The target was the bacterial ribonuclease VapC: MIYLESSALVKLVVAEPESSALRAYLAGQTGRVSSQLTRVEVLRAVRRANRPETTLRRAERTLERIALIPLDEPTLARAAALDPPALRSLDAIHLATALSIDRLHAVVTYDRRLADAAADAGLTVASPA

The starting nanobody, numbered sequentially along its chain, was: EVQVVESGGGLVQPGGSLRLSCAASGFSFDSDLNYVGWYRQAPGNQHERVAIILNNGATVYPDSVKGRFTISRDNAKNTGYLQMNSLKSEDTAVYYCATSKGGGYSLSKLYWGQGTQVTVSS

Structure prediction before any mutation:
């Protein structure tokens, strides 16, 4: 089971230097999971990059293949309490969500703050490149 | 219309077991189910999520029930289950099932049952 944070999901939708390495890494893995937060983050990232409508549809199809954990009260309460206090709210939500997953193999992210916080919390972090 | 009905609650002694069922209608678990979740609420407390099983088989448990509770689903019966073992008095609550349909991105609405009471008392 692999947790794909929004920075990783964007690389599956928009071609970036890391996209080929990411796809190769995921080909060796089963089970993809993330947060419902990615419905906002990924689509806004595609819109910010001024991509064609076909790219937005590809983003939607990509998210349909990901198991998305709801933003429910237990997740939000945990996110609010996570260390360090400087961890940004959206990163705290991702970390709280990842910590809740039974037998998670790795968190895939390209955000250094989230990567550091996830590693400090005892999660395996990958940033294929 | 989507409907969700819980069953299997009751009175049990500490250390006992119960199996809760979550029967859904109005969509198919084989093609439409996004997830099944179990939540509980004791008097004076907020809802606690006790288990989720996602469309890809991923399961989520808080530390309070990990190792004691197991979520599963039977797609042929459109039914989710919560097996609760080694029950403690702290597990006394109304248990609610929540489901959704569609792919992960299409998750726009949760369908809640009315709840089933679980009481753990000597």
């Amino acid at each position: 089971m692999i947790y794909l944070e929004s920075s990783a999901l964007v690389k599956l939708v928009v071609a970036e230097p890391e996209s080929s390495a990411l796809r190769a890494y995921l080909a060796g893995q089963t089970g993809r999971v993330s947060s419902q937060l990615t419905r906002v983050e990924v689509l806004r990232a595609v819109r910010r990059a001024n991509r064609p409508e076909t790219t937005l549809r590809r983003a939607e199809r990509t998210l349909e293949r990901i198991a998305l954990i709801p933003l429910d009260e237990p997740t939000l309460a945990r996110a609010a309490a996570l260390d360090p206090p400087a961890l940004r709210s959206l990163d705290a939500i991702h970390l709280a969500t990842a910590l809740s997953i039974d037998r998670l193999h790795a968190v895939v992210t390209y955000d250094r703050r989230l990567a550091d916080a996830a590693a400090d919390a005892g999660l395996t972090v990958a940033s294929p490149a | 219309e989507v409907q969700v009905v819980e069953s299997g609650g009751g009175l049990v002694q500490p250390g006992g077991s119960l199996r809760l069922s979550c029967a859904a209608s109005g969509f198919s678990f084989d093609s439409d189910l996004n997830y099944v979740g179990w939540y509980r609420q004791a008097p004076g407390n907020q809802h606690e999520r006790v288990a989720i099983i996602l469309n890809n088989g991923a399961t989520v448990y808080p530390d309070s029930v990990k190792g004691r509770f197991t979520i599963s689903r039977d797609n042929a019966k459109n039914t989710g289950y919560l097996q609760m073992n080694s029950l403690k008095s702290e597990d006394t609550a109304v248990y609610y099932c929540a489901t959704s349909k569609g792919g992960g991105y299409s998750l726009s609405k949760l369908y809640w049952g009315q709840g089933t009471q679980v009481t753990v008392s000597s």

All structures and all gains or losses in binding were computed, and none was checked by experiment.

The first candidate changed binder alanine 58 to glycine in CDR2 and leucine 107 to serine in CDR3, and was predicted to leave binding about the same. Gly58 only grazed target Met1, against which alanine had rested, while the Ser107 backbone gained a hydrogen bond to target Gln36. These small changes may have cancelled out, and the starting design remained the incumbent.

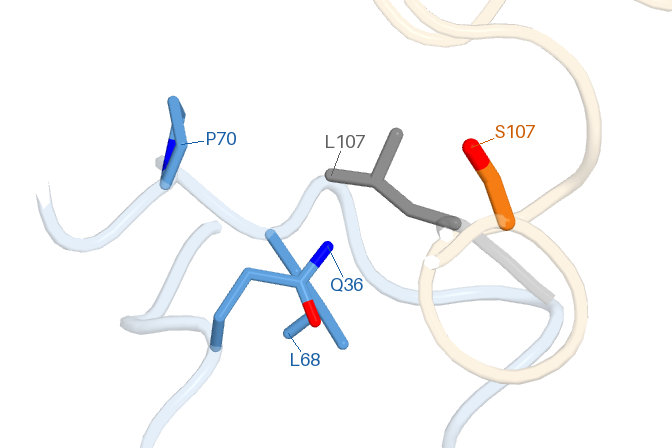
Binder leucine 107 to serine is shown with the old side chain in gray, the new one in orange, and target Gln36, Leu68 and Pro70 in blue. Only one of the repeated predictions is pictured each time, with dashes for its possible hydrogen bonds; the text goes by what most predictions agree on, which may be fewer bonds.

Changing binder valine 60 to alanine in CDR2 was predicted to improve binding greatly. Alanine kept valine's contacts with target Ser100 and Ile101 but no longer reached Ile69. Binder Asp63 gained a salt bridge to target Arg78, and binder Lys66 a hydrogen bond to the target Leu99 backbone, although binder Arg49 lost its bond to target Thr75. The smaller side chain probably let this face settle closer. This candidate became the incumbent.

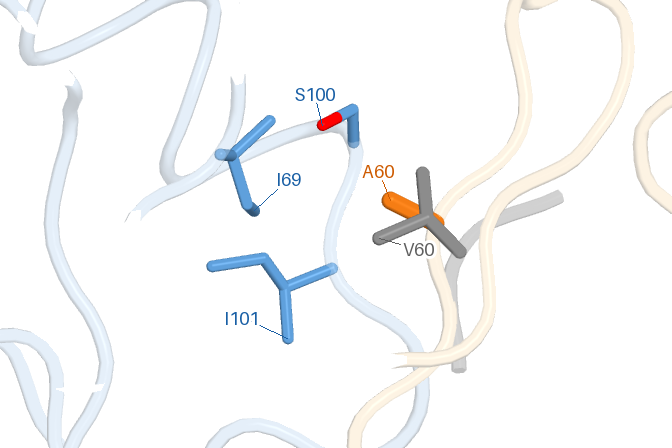
Binder valine 60 to alanine is shown with target Ile69, Ser100 and Ile101.

The next candidate combined binder asparagine 56 to isoleucine in CDR2 with tyrosine 105 to phenylalanine and leucine 107 to alanine in CDR3, and binding was predicted to improve. Ile56 traded a hydrogen bond to the target Arg32 backbone for broader packing across Met1, Gly31, Arg32 and Ala67. Phe105 stayed against target Leu43, Glu60, Leu63 and Glu64, but it and Ala107 withdrew from target Arg39. The backbone of binder residues 103 to 105 now bonded to target Glu64 instead of Gln36 and Arg39. No replacement could be credited alone, and all three were carried forward.

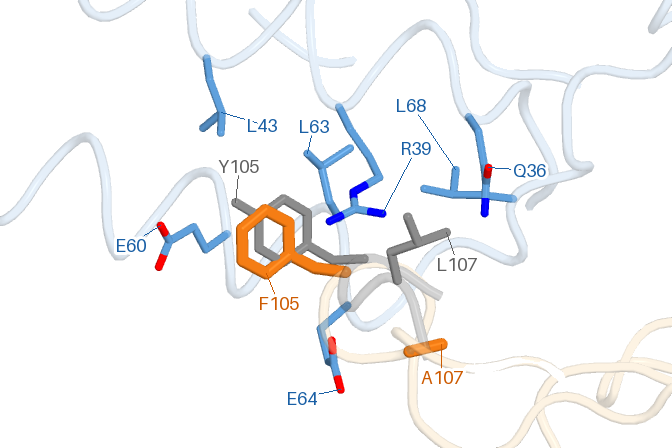
Binder tyrosine 105 to phenylalanine and leucine 107 to alanine are shown with target Arg39, Leu43, Glu60, Leu63 and Glu64.

Binder asparagine 34 to glutamine, in CDR1, was predicted to impair binding. Neither amide touched the target steadily. Binder Leu33 gained packing on target Arg65 and Ala67, while binder Arg49 and Ile52 lost contacts with target Pro70, and binder Tyr61 its backbone bond to target Ser100. The effect seemed indirect, and the incumbent stayed.

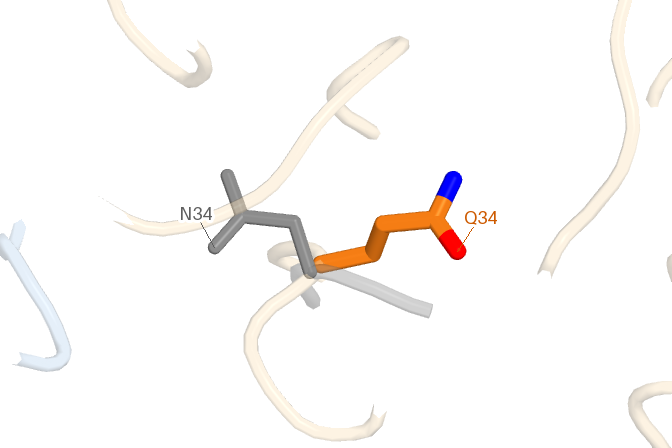
Binder asparagine 34 to glutamine is shown, with no target residue near enough to draw.

Together, binder tyrosine 35 to arginine in CDR1, threonine 59 to aspartate in CDR2 and phenylalanine 105 to glutamate were predicted to impair binding severely. Arg35 still lay against target Pro70. Asp59 kept the backbone bond to target Asp102 but brought a like charge beside it. Glu105 lost the ring's packing, plausibly because a carboxylate suited neither the target's leucines nor its glutamates there. None was kept.

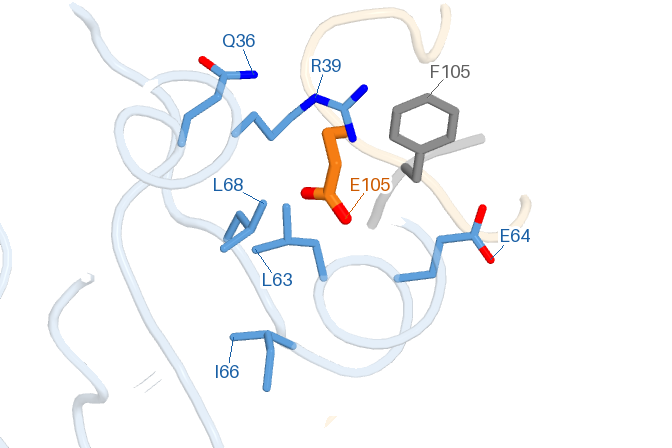
Binder phenylalanine 105 to glutamate is shown with target Arg39, Leu63 and Glu64, the old binder laid onto the new pose.

With binder leucine 54 to phenylalanine and isoleucine 56 to glycine in CDR2, plus phenylalanine 105 to arginine, the prediction was greatly impaired binding. In the incumbent, Leu54 had covered target Val33, Ala67 and Ile69, so every replacement altered a nonpolar contact. The candidate could not be placed reliably on the target, which left the cause unresolved, and it was dropped.

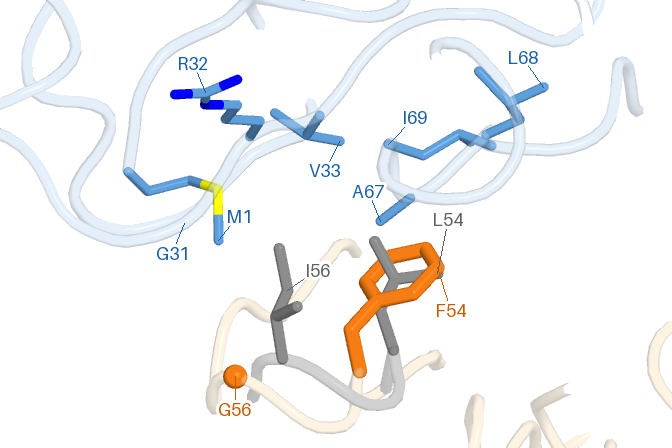
Binder leucine 54 to phenylalanine and isoleucine 56 to glycine are shown with target Met1, Val33, Ala67 and Ile69.

Pairing binder phenylalanine 105 to tyrosine with serine 106 to arginine in CDR3 was predicted to impair binding sharply. Tyr105 added a hydrogen bond to target Glu60, and Arg106 formed a salt bridge with target Glu64. However, the hydrogen bonds from binder residues 103 to 106 to that glutamate disappeared. The new polar contacts apparently did not make up for that network, and the incumbent stood.

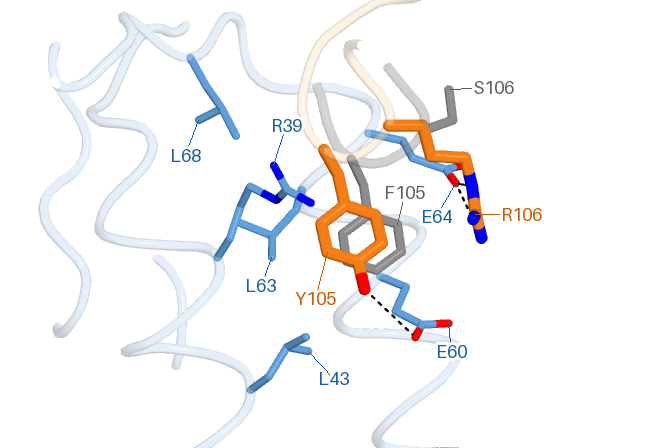
Binder phenylalanine 105 to tyrosine and serine 106 to arginine are shown with target Arg39, Glu60 and Glu64.

A candidate carrying binder tyrosine 35 to isoleucine and phenylalanine 105 to leucine was predicted to impair binding greatly. Ile35 still met target Pro70, but Leu105 touched target Arg39 in place of Leu43, and binder Gly103 lost its bond to target Glu64. Smaller aliphatic groups may have covered these surfaces less well than rings, though the two effects were not separated. Both were discarded.

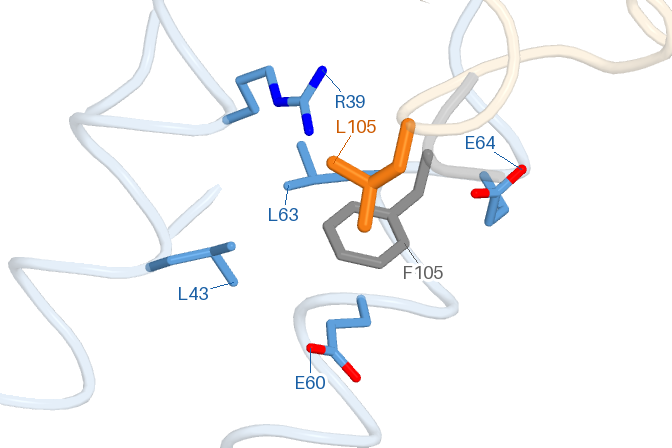
Binder phenylalanine 105 to leucine is shown with target Arg39, Leu43, Glu60, Leu63 and Glu64.

Binder isoleucine 56 to asparagine, alanine 60 to isoleucine and phenylalanine 105 to tyrosine were jointly predicted to impair binding by a wide margin. Asn56 packed only against target Met1, while Tyr105 bonded through its backbone to target Arg39 instead of Glu64. Ile60 reached target Ile69, as valine had, and binder Tyr61 lost its backbone bond to target Ser100. That was consistent with bulk at position 60 holding the chains apart. The incumbent was retained.

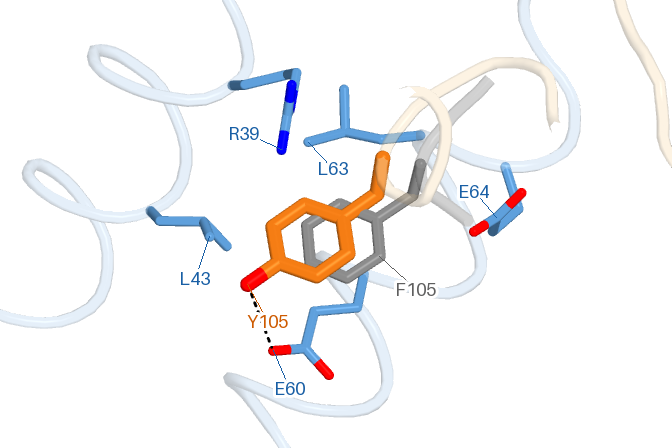
Binder phenylalanine 105 to tyrosine is shown with target Arg39, Leu43, Glu60, Leu63 and Glu64.

In CDR3, binder glycine 103 to alanine and glycine 104 to alanine were predicted to impair binding. The alanines touched target Glu64 and Leu68, respectively, but binder residues 103 to 106 lost their hydrogen bonds to that glutamate. One or both glycines probably allowed the backbone shape those bonds needed, and both stayed in the incumbent.

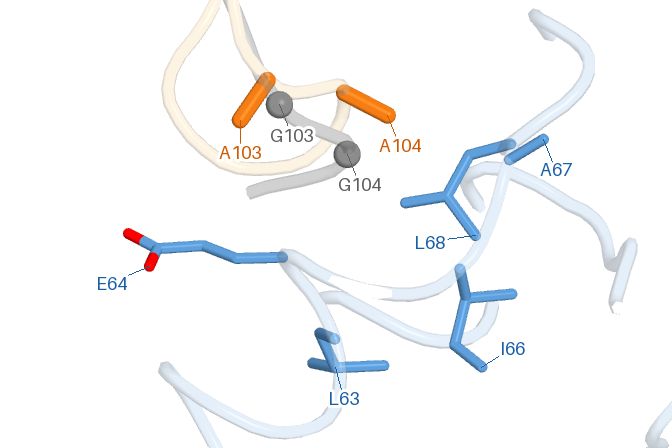
Binder glycines 103 and 104 to alanine are shown with target Leu63, Glu64 and Leu68.

For binder tyrosine 61 to phenylalanine in CDR2, predicted binding was essentially unchanged. Either residue bonded backbone to backbone with target Ser100 and leaned on target Asp102, suggesting that the hydroxyl contributed little. Tyrosine was kept.

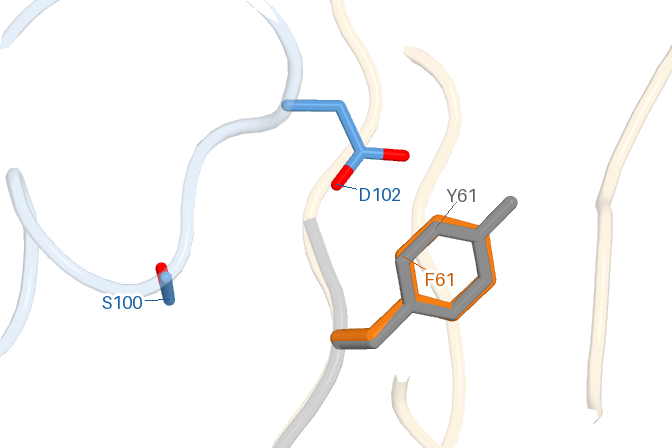
Binder tyrosine 61 to phenylalanine is shown with target Ser100 and Asp102.

Changing binder glycine 103 to tryptophan and lysine 109 to aspartate, both in CDR3, was predicted to impair binding severely. Trp103 lay against target Glu64 instead of hydrogen bonding to it, and binder Gly104 lost its bond there too. Binder position 109 made no lasting contact before or after. Distortion of the glycine pair was a plausible cause, although the charge reversal could also have contributed. Neither replacement was adopted.

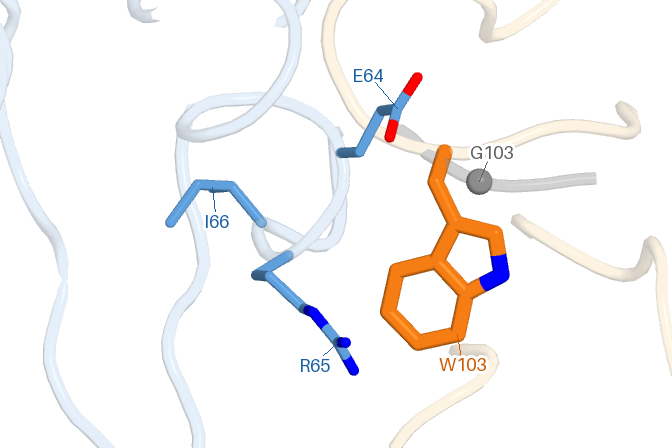
Binder glycine 103 to tryptophan is shown with target Glu64, Arg65 and Ile66.

Combining binder asparagine 34 to glutamine with lysine 109 to serine was predicted to improve binding. Neither position held a steady target contact, yet the pose shifted. Binder Leu33 settled onto target Arg65, Ile66 and Ala67, while binder Arg49 and Ile52 gave up contacts with target Pro70. Because Gln34 alone had been unfavorable against the same incumbent, Ser109 evidently made the difference, at least alongside Gln34. The contacts did not explain how. Both replacements entered the incumbent.

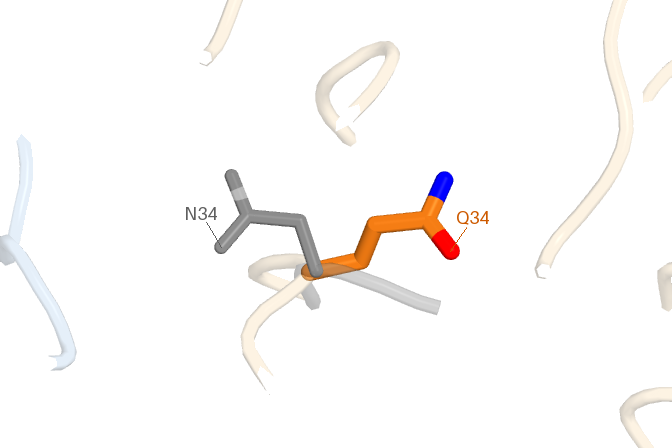
Binder asparagine 34 to glutamine is shown, with no target residue within drawing range.

Binder alanine 60 to valine with phenylalanine 105 to tryptophan was predicted to impair binding. Trp105 reproduced the contacts phenylalanine made in the shifted pose, including backbone bonds to target Arg39, Leu63 and Glu64. Val60 kept target Ile101 but lost Asp102, to which binder Tyr61 also stopped bonding. This again suggested crowding at position 60, without clearing tryptophan, and the incumbent held.

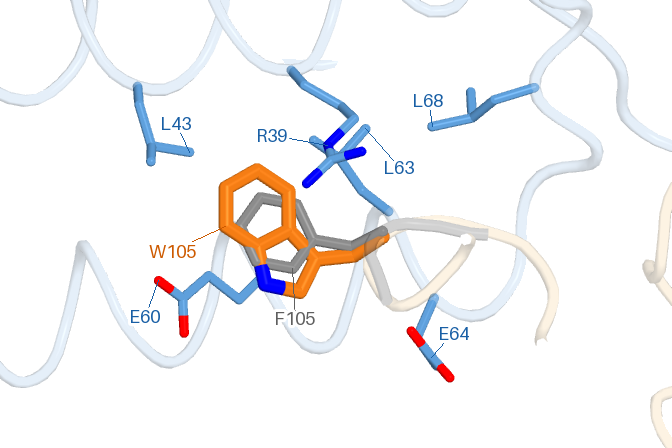
Binder phenylalanine 105 to tryptophan is shown with target Arg39, Leu43, Glu60, Leu63 and Glu64.

A candidate with binder isoleucine 52 to threonine in CDR2, glycine 104 to asparagine and phenylalanine 105 to glutamate was predicted to impair binding greatly. Ile52 and Gly104 had only brushed the target, whereas Phe105 had been closely engaged. No dependable model of the complex emerged, so exchanging the ring for a charge was only a suspected cause. The candidate was set aside.

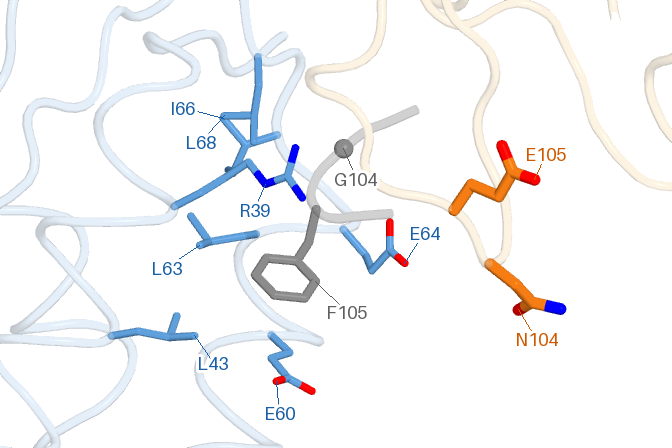
Binder phenylalanine 105 to glutamate and glycine 104 to asparagine are shown with target Arg39, Leu43, Leu63 and Glu64, the candidate laid onto the earlier design's pose.

The best design overall carried Gln34, Ile56, Ala60, Phe105, Ala107 and Ser109, which together were predicted to improve binding greatly over the start, with a confidently modelled interface: EVQVVESGGGLVQPGGSLRLSCAASGFSFDSDLQYVGWYRQAPGNQHERVAIILNIGATAYPDSVKGRFTISRDNAKNTGYLQMNSLKSEDTAVYYCATSKGGGFSASSLYWGQGTQVTVSS

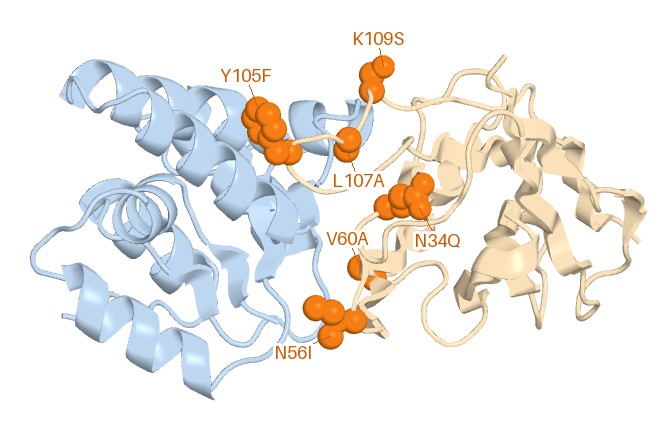
The final complex is shown with the target in pale blue, the binder in pale orange and side chains differing from the start as orange spheres.

In CDR3, the predictions favored phenylalanine at binder position 105, set against target Leu43 and Leu63 and the neighboring Arg39, Glu60 and Glu64. Every candidate that replaced it fared worse, though always with other replacements present. Around it, they favored Gly103, Gly104 and a small, polar Ser106, in a loop that hydrogen bonded to target Glu64. The clearest single preference was for a small side chain, alanine, at binder position 60 beside target Ile101 and Asp102.

The rest of the modelled interface placed binder Leu33 on target Arg65 to Ala67, binder Leu54 on target Ile69, and binder Tyr35 and Leu110 on target Pro70. The binder framework supplied polar partners for the target's acids: Tyr39 and Arg49 for target Asp72, His47 for target Glu73, and Lys66 for target Asp102. Binder Gln34 was favored only in company with Ser109. The predictions argued against bulk at binder position 60 or in the glycine pair and, less certainly, against a charge at 105 or an acid beside target Asp102.